The target is a lipocalin-like domain-containing protein from an unclassified Polaribacter, and the sequence used here may cover just one domain of it.

Target sequence: MFFLFFISFNLNSQNINENLIGVWSFKSNLSKNHFILSKEDSLTIKNIGYQFLENKKLIVRHFVNTRICMMSDLRFKNYKKGSWKIENDILSITWLKNKNNIKEKWIIYNCSREELEIKIIDYQIKN

Starting binder, a 66-residue minibinder: SSEEELVKIFEELEKVVDNDGSKEDAERVKAKIQAFLDKNKDSDNKELLFVARSMLHYISLFIISL

Here is the predicted structure of the unmutated complex.
């Protein structure tokens, strides 16, 4: 009984870590700070996105420039100096956008192969 | 056009984020993005919707940081 419970717990943790690997973008906002993300094929669309890598590295795609006059001026860049880790149900994210060190914490409610449900509980920007 | 409307909202977003705008200003911008998404929910322009959703995410994170 106890040994089987321990094995089940480890399998659930491994499944979240495995399913999280890949590219995610925001799909919908369910309520305050509560989001659904969907799996994407690549980090190249005109969207904010997060790519979680097996080696705990993270690539974040985000808006680059300001002062646009038309939609075609809008650009995104992949910021490749990030990291992630999961402790219990809390995903901790750190990444660098130019001079800004960004730290995020997400509660993971559900992580399937195609859908990620989160609540963002902390977002900090330090220059 | 819908593109022009979204670009104007993006300019407001940038002013709030770049100038350390108030939570009240950020919430106002968020409401405009929500209204834009509701208005354009059936649009065939997928890029327009992707950008608007990214703006919603961005302003929501900014609000959390305040």
């Amino acid at each position: 009984m106890f040994f089987l419970f321990f094995i089940s717990f480890n399998l659930n943790s491994q499944n979240i870590n495995e399913n999280l690997i890949g590219v995610w973008s925001f799909k919908s906002n369910l309520s305050k700070n509560h989001f659904i993300l969907s799996k994407e094929d690549s980090l190249t669309i005109k969207n904010i996105g997060y790519q979680f890598l097996e080696n705990k590295k993270l690539i974040v795609r985000h808006f680059v420039n300001t002062r646009i006059c038309m939609m075609s001026d809008l650009r995104f860049k992949n910021y490749k100096k990030g990291s992630w880790k999961i402790e219990n149900d809390i995903l901790s994210i750190t990444w660098l956008k130019n001079k800004n060190n960004i730290k995020e914490k997400w509660i993971i409610y559900n992580c399937s192969r195609e859908e990620l449900e989160i609540k963002i509980i902390d977002y900090q920007i330090k220059n | 056009s819908s593109e022009e409307e979204l670009v104007k909202i993006f300019e407001e977003l940038e002013k709030v984020v770049d100038n350390d705008g108030s939570k009240e200003d950020a919430e106002r911008v968020k409401a405009k993005i929500q209204a834009f998404l509701d208005k354009n929910k059936d649009s065939d322009n997928k890029e327009l919707l992707f950008v608007a959703r990214s703006m919603l995410h961005y302003i929501s994170l900014f609000i959390i940081s305040l």

The site combined strand residues with neighbouring loops. The binder's first helix lay against a hydrophobic patch formed by target F63, I68, M70, M71 and L74. Its third helix ran from that patch past target K46, N47 and I48 to a largely nonpolar surface around F26, F35, Y50, I120 and Y123.

All structures were computer models, and the effects on binding were predicted by scoring their interfaces, with nothing measured. Each design made one replacement in the baseline, meaning the best binder found up to that point.

## Design 1: E3N

Binder E3, near the start of the first helix, rested against target M71. Replacing it with asparagine was predicted to leave binding about the same, and the baseline stayed. N3 touched the same methionine, which suggests that the contact needed neither the charge nor the full length of glutamate.

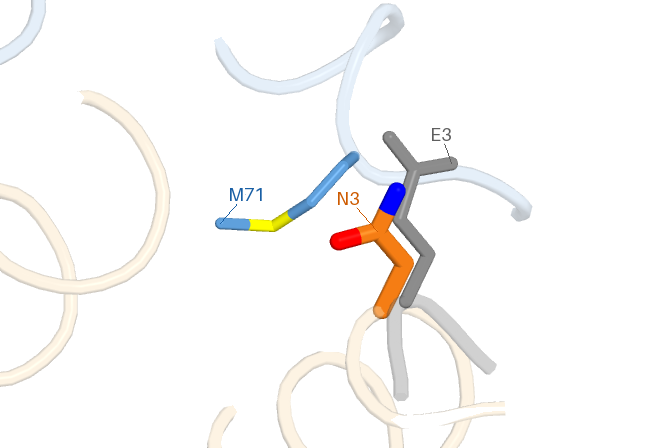
E3N beside target M71, with the old side chain in gray, the new one in orange and the target's residues in blue. Each close-up shows one of several predicted models, with close polar atoms joined by dashes; the text follows the consensus of the predictions, so the two can differ.

## Design 2: V51D

In the third helix, binder V51 packed against target M71 and L74. Aspartate there was predicted to diminish binding and was not kept. The complex could not be modelled reliably, so the new contacts were unknown. A carboxylate probably paid a price for giving up water between nonpolar side chains.

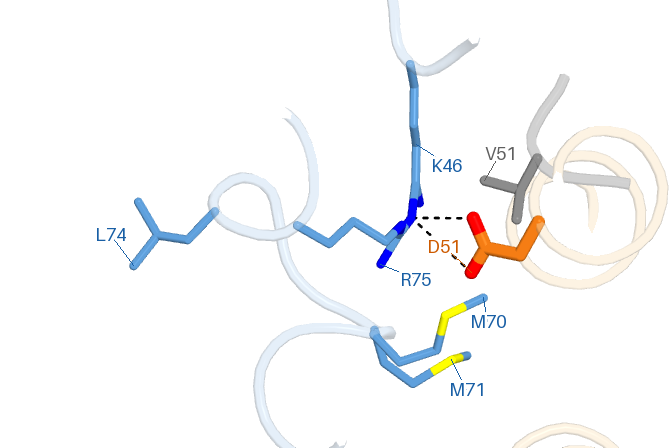
V51D with target K46, M70, M71, L74 and R75.

## Design 3: E47Y

Binder E47, early in the third helix, lay along target K46 and formed a salt bridge with it. Predicted binding diminished with tyrosine in its place, and the replacement was dropped. The model gave no dependable position for the binder. Tyrosine cannot supply a negative charge to the lysine, so loss of the ion pair is the simplest explanation.

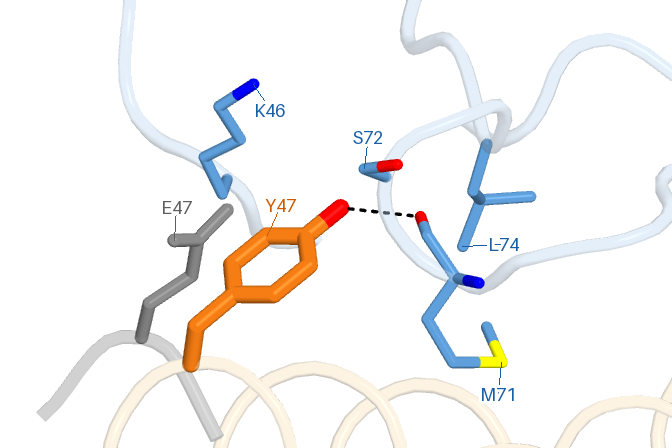
E47Y near target K46, M71, S72 and L74.

## Design 4: S54D

Binder S54, midway along the third helix, hydrogen-bonded to target N47 and the backbone of I48 while packing against I48 and F63. Aspartate was predicted to diminish binding greatly, and the baseline stood. How this design would sit was uncertain. The space probably suited a small, neutral hydroxyl, whereas aspartate is larger, charged and unable to donate a hydrogen bond from its side chain.

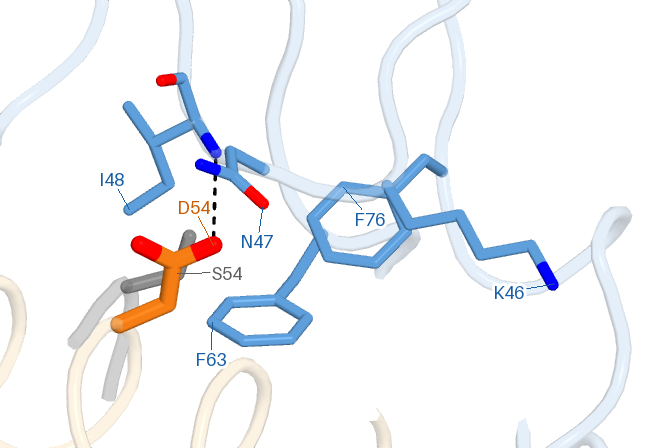
S54D among target K46, N47, I48, F63 and F76.

## Design 5: E3V

Here valine replaced binder E3, the residue resting on target M71. The change was predicted to diminish binding and was set aside, with no trustworthy arrangement of the complex to inspect. Since asparagine had been tolerated, the lost charge was an unlikely cause. This end of the helix may prefer a polar residue to a branched, nonpolar one.

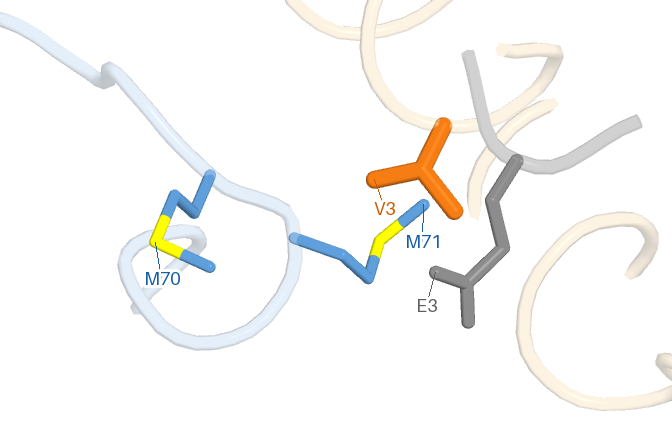
E3V next to target M70 and M71.

## Design 6: F10Q

The ring of binder F10, in the first helix, packed against target F63, I68 and L74. With glutamine, the prediction was for diminished binding, so phenylalanine stayed. The binder's placement was too uncertain to show new contacts. A flexible, polar amide would probably cover this hydrophobic patch less well than a broad aromatic ring.

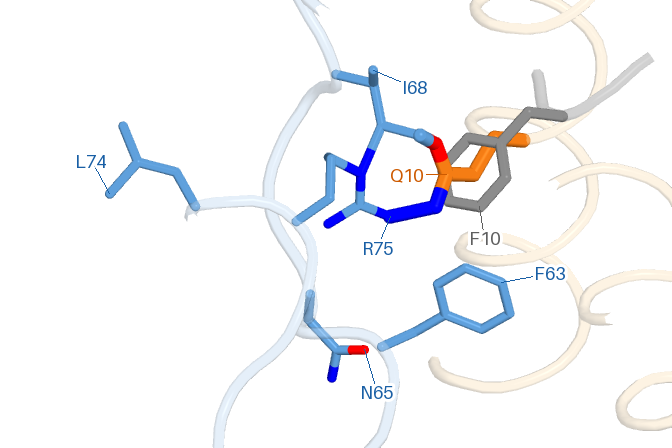
F10Q with target F63, N65, I68, L74 and R75.

## Design 7: L61K

Binder L61, late in the third helix, packed against target I120 and Y123. Lysine was predicted to boost binding greatly, and this design became the baseline.

K61 kept both contacts, reached target E104 to form a salt bridge, and hydrogen-bonded to target Y50. Binder H57 also gained a hydrogen bond to that tyrosine. Lysine probably suited the position because its hydrocarbon stem could do leucine's packing while its charged tip found polar partners that leucine could not use.

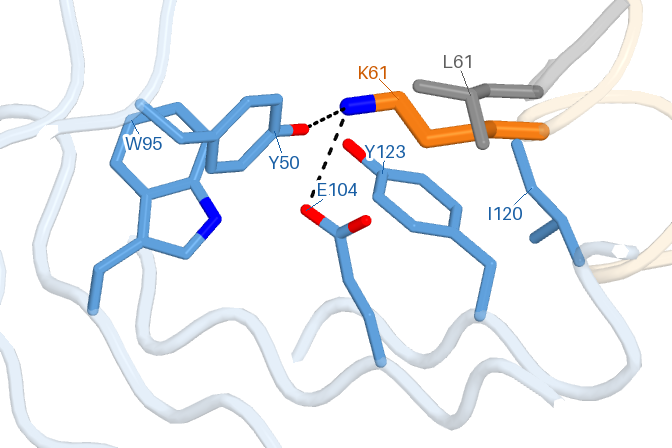
L61K among target Y50, W95, E104, I120 and Y123.

## Design 8: F62Y

Binder F62, in the third helix, only grazed target Y123. Adding a hydroxyl by changing it to tyrosine made little difference to predicted binding, and the L61K baseline remained. The new ring had no consistent contact with the target, and binder K61 lost its packing against target E104. The position appeared too peripheral for the hydroxyl to find a partner.

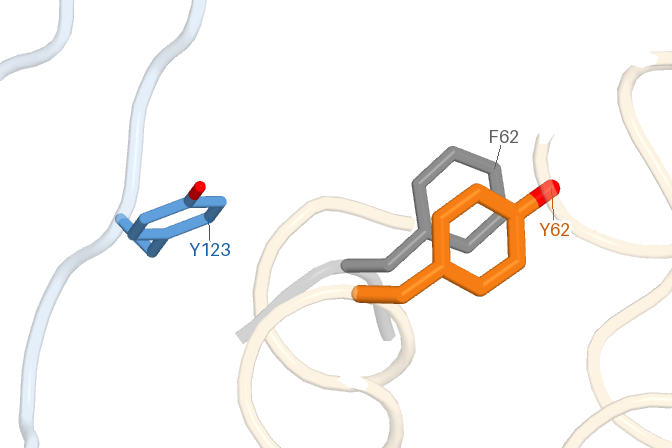
F62Y beside target Y123.

## Design 9: F10Y

Tyrosine replaced binder F10, the ring lying on target F63, I68 and L74. Binding was predicted to be essentially unchanged, and the replacement was not carried forward.

Y10 preserved that packing and hydrogen-bonded to the backbone of target V64 and T66. Binder L13 and M55 gained contact with target F63, while binder E3 lost a hydrogen bond to the target M71 backbone and binder S60 left target F35. Taken with F10Q, this suggested that the ring mattered most. New hydrogen bonds may add little when they merely replace bonds to water.

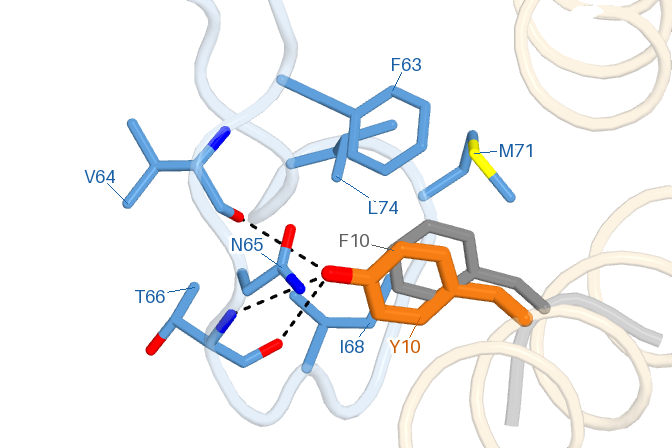
F10Y with target F63, V64, N65, T66, I68, M71 and L74.

## Design 10: E14R

Binder E14, further along the first helix, made only glancing contact with target N65. Arginine was predicted to boost binding, giving a new baseline of L61K+E14R.

R14 packed along target N65, T66 and R67. Nearby, binder E11 gained contact with target R67 and a hydrogen bond to the I68 backbone, and binder M55 met target F63. Binder E3, V51 and S60 each lost a contact. Charge alone would have argued against placing an arginine close to target R67. Fuller coverage of the loop probably outweighed the repulsion, perhaps helped by the negative charge of E11.

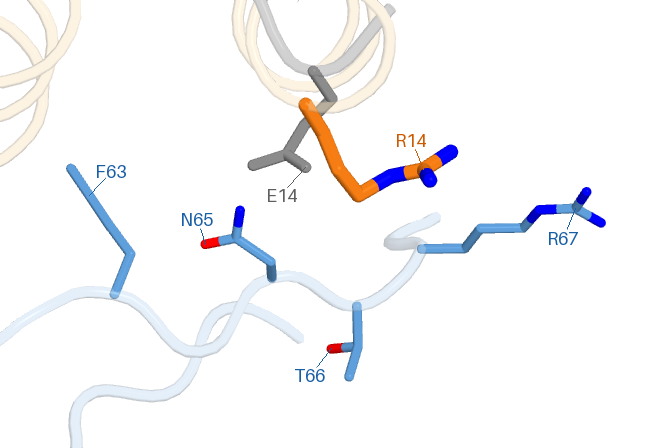
E14R near target F63, N65, T66 and R67.

## Design 11: S54H

Histidine replaced binder S54, which hydrogen-bonded to target N47 and the I48 backbone and packed against I48 and F63. A large drop in binding was predicted, and serine was retained.

H54 still touched target N47 and I48 and kept the backbone bond, but lost the bond to N47 and the contact with F63. Binder E47 no longer packed on target K46, nor binder F50 on target N47, although binder V51 regained target M71. As aspartate had also fared badly, the likely lesson was that this spot had little room for anything larger than serine.

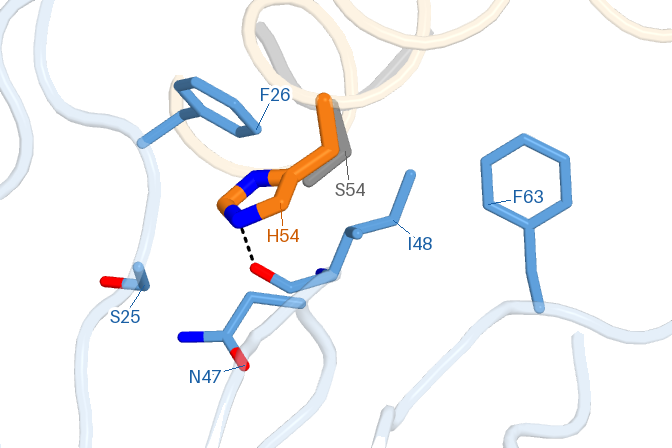
S54H among target S25, F26, N47, I48 and F63.

## Design 12: F50Y

Binder F50, in the third helix, lay against target I45 and N47. Predicted binding held roughly steady with tyrosine, which was not adopted. The new ring touched the same residues, and its hydroxyl made no hydrogen bond to the target, probably explaining the lack of effect. Elsewhere, binder V51 gained contact with target M71 and binder F62 lost one with target I125.

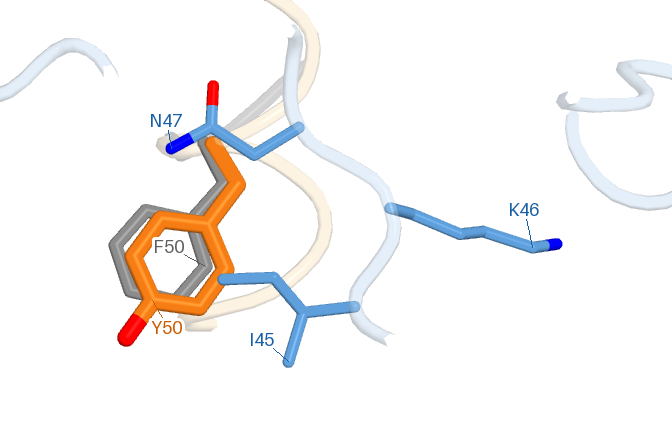
Binder F50Y with target I45, K46 and N47.

## Design 13: E11D

In the first helix, binder E11 packed on target R67 and hydrogen-bonded to the I68 backbone. Shortening it to aspartate was predicted neither to boost nor to diminish binding appreciably, so the baseline held. D11 lost the bond and scarcely reached R67, while binder V51 picked up target M71. The contacts of E11 therefore seemed dispensable, though the value of its charge went untested.

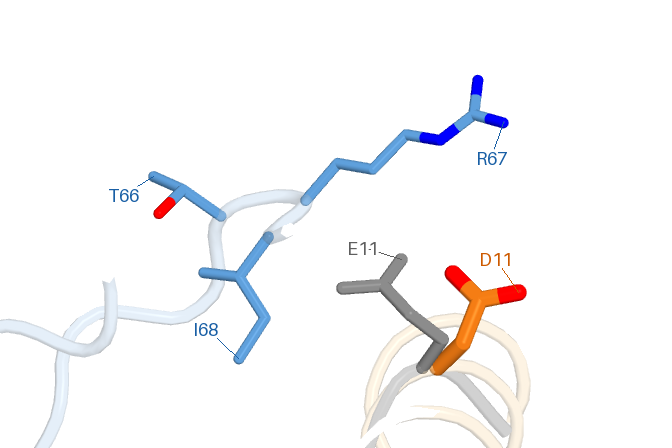
E11D beside target T66, R67 and I68.

## Design 14: D18E

Binder D18, toward the end of the first helix, hydrogen-bonded to target N65. The longer glutamate left predicted binding much as it was and was not kept. E18 rested against N65 without the hydrogen bond, suggesting that this bond at the rim of the interface contributed little.

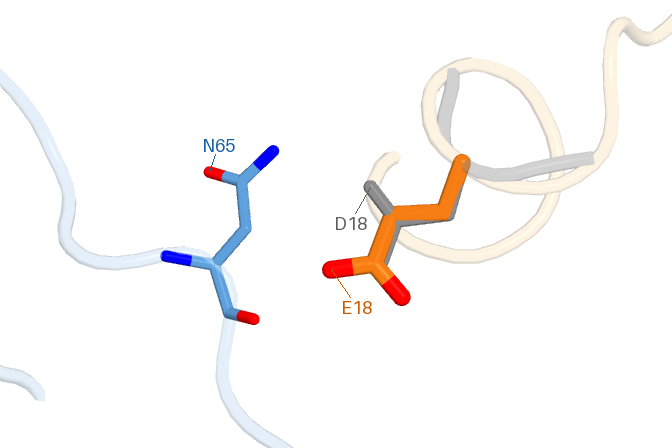
D18E next to target N65.

## Design 15: L48V

Binder L48, early in the third helix, lightly brushed target M71. No real change in binding was predicted for valine, and leucine stayed. V48 was just as marginal a contact, so there was probably little packing to lose. Further away, binder R53 gained contact with target K27 and binder F62 lost target I125.

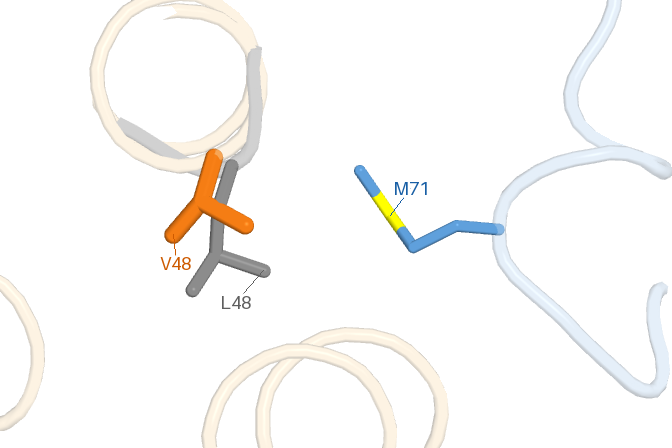
Binder L48V near target M71.

## Design 16: K61W

Tryptophan replaced binder K61, which packed against target E104, I120 and Y123, formed a salt bridge with E104 and hydrogen-bonded to target Y50. This was predicted to diminish binding sharply, and lysine was retained. No reliable model of the complex emerged. Tryptophan cannot form the salt bridge, and its rigid rings may have been too bulky for a space that had accepted leucine and lysine.

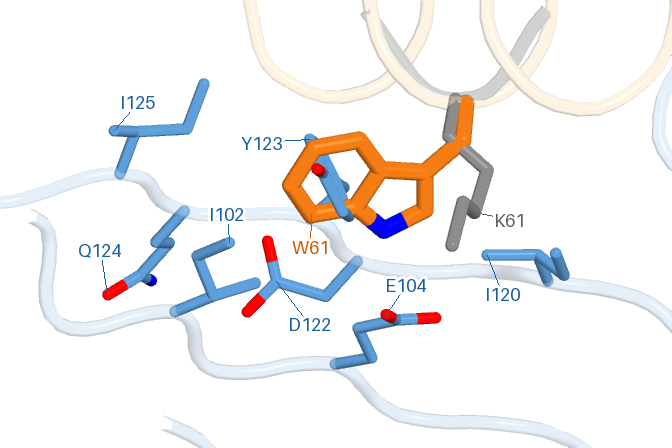
K61W laid onto the earlier design's pose, with target I102, E104, I120, D122, Y123, Q124 and I125.

## Design 17: H57F

Binder H57, in the third helix, packed against target F26, F35 and I48 and hydrogen-bonded to target Y50. Phenylalanine was predicted to boost binding and was carried into the baseline.

F57 gave up the hydrogen bond but kept the packing and extended it to target Y50 and I120. Binder V51 gained target K46 and M71, and binder S60 regained target F35. Binder F50 and L56 lost contacts with target N47 and N29, respectively, and K61 lost its packing on target E104 while keeping the salt bridge. In such aromatic and aliphatic surroundings, a nonpolar ring was probably worth more than histidine's hydrogen bond.

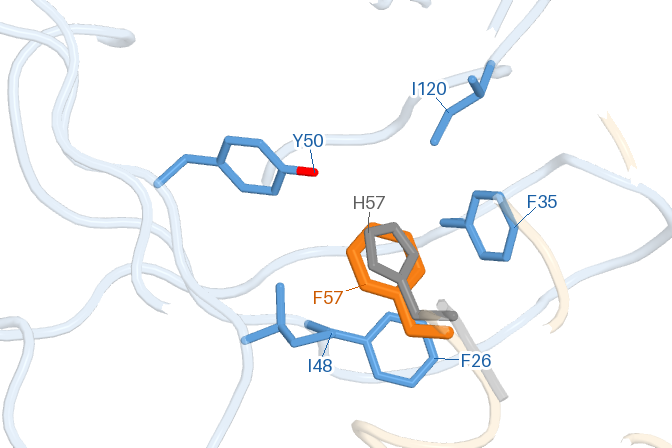
H57F among target F26, F35, I48, Y50 and I120.

## The resulting binder and its site

The best design overall was E14R+H57F+L61K. It was predicted to bind far better than the starting binder, and its interface was modelled with confidence.

Final sequence: SSEEELVKIFEELRKVVDNDGSKEDAERVKAKIQAFLDKNKDSDNKELLFVARSMLFYISKFIISL

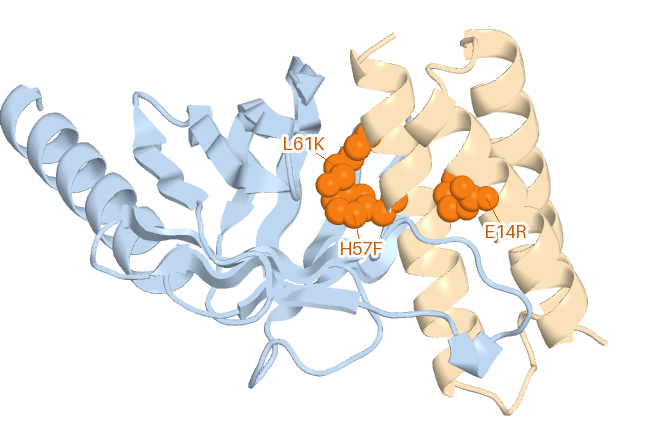
The final complex, with the target in pale blue, the binder in pale orange and the side chains that differ from the start as orange spheres.

The predictions favored a third helix matched closely to the surface beneath it. Binder position 57 did best with a nonpolar aromatic ring among target F26, F35, I48, Y50 and I120. Position 61 favored lysine, long enough to cross target I120 and Y123 and bring a positive charge to E104. Position 54 called for a small, neutral hydrogen-bonding residue against target N47 and I48. Valine at binder 51 suited target M71 and L74, and glutamate at binder 47 suited target K46.

On the first helix, the predictions favored an aromatic ring at position 10, over target F63, I68 and L74, and arginine at 14, along the target loop from N65 to R67. Position 3 accepted either polar residue tried. Conservative replacements at binder 11, 18, 48, 50 and 62 made little difference, so these appear to be the more forgiving positions.

The predictions argued most strongly against added bulk or charge at binder 54 and tryptophan at 61. They also disfavored a charge at 51, losing the ring at 10, tyrosine in place of the acid at 47, and valine at 3. Apart from S54H, these replacements gave uncertain structures, so the reasons offered for them remain tentative.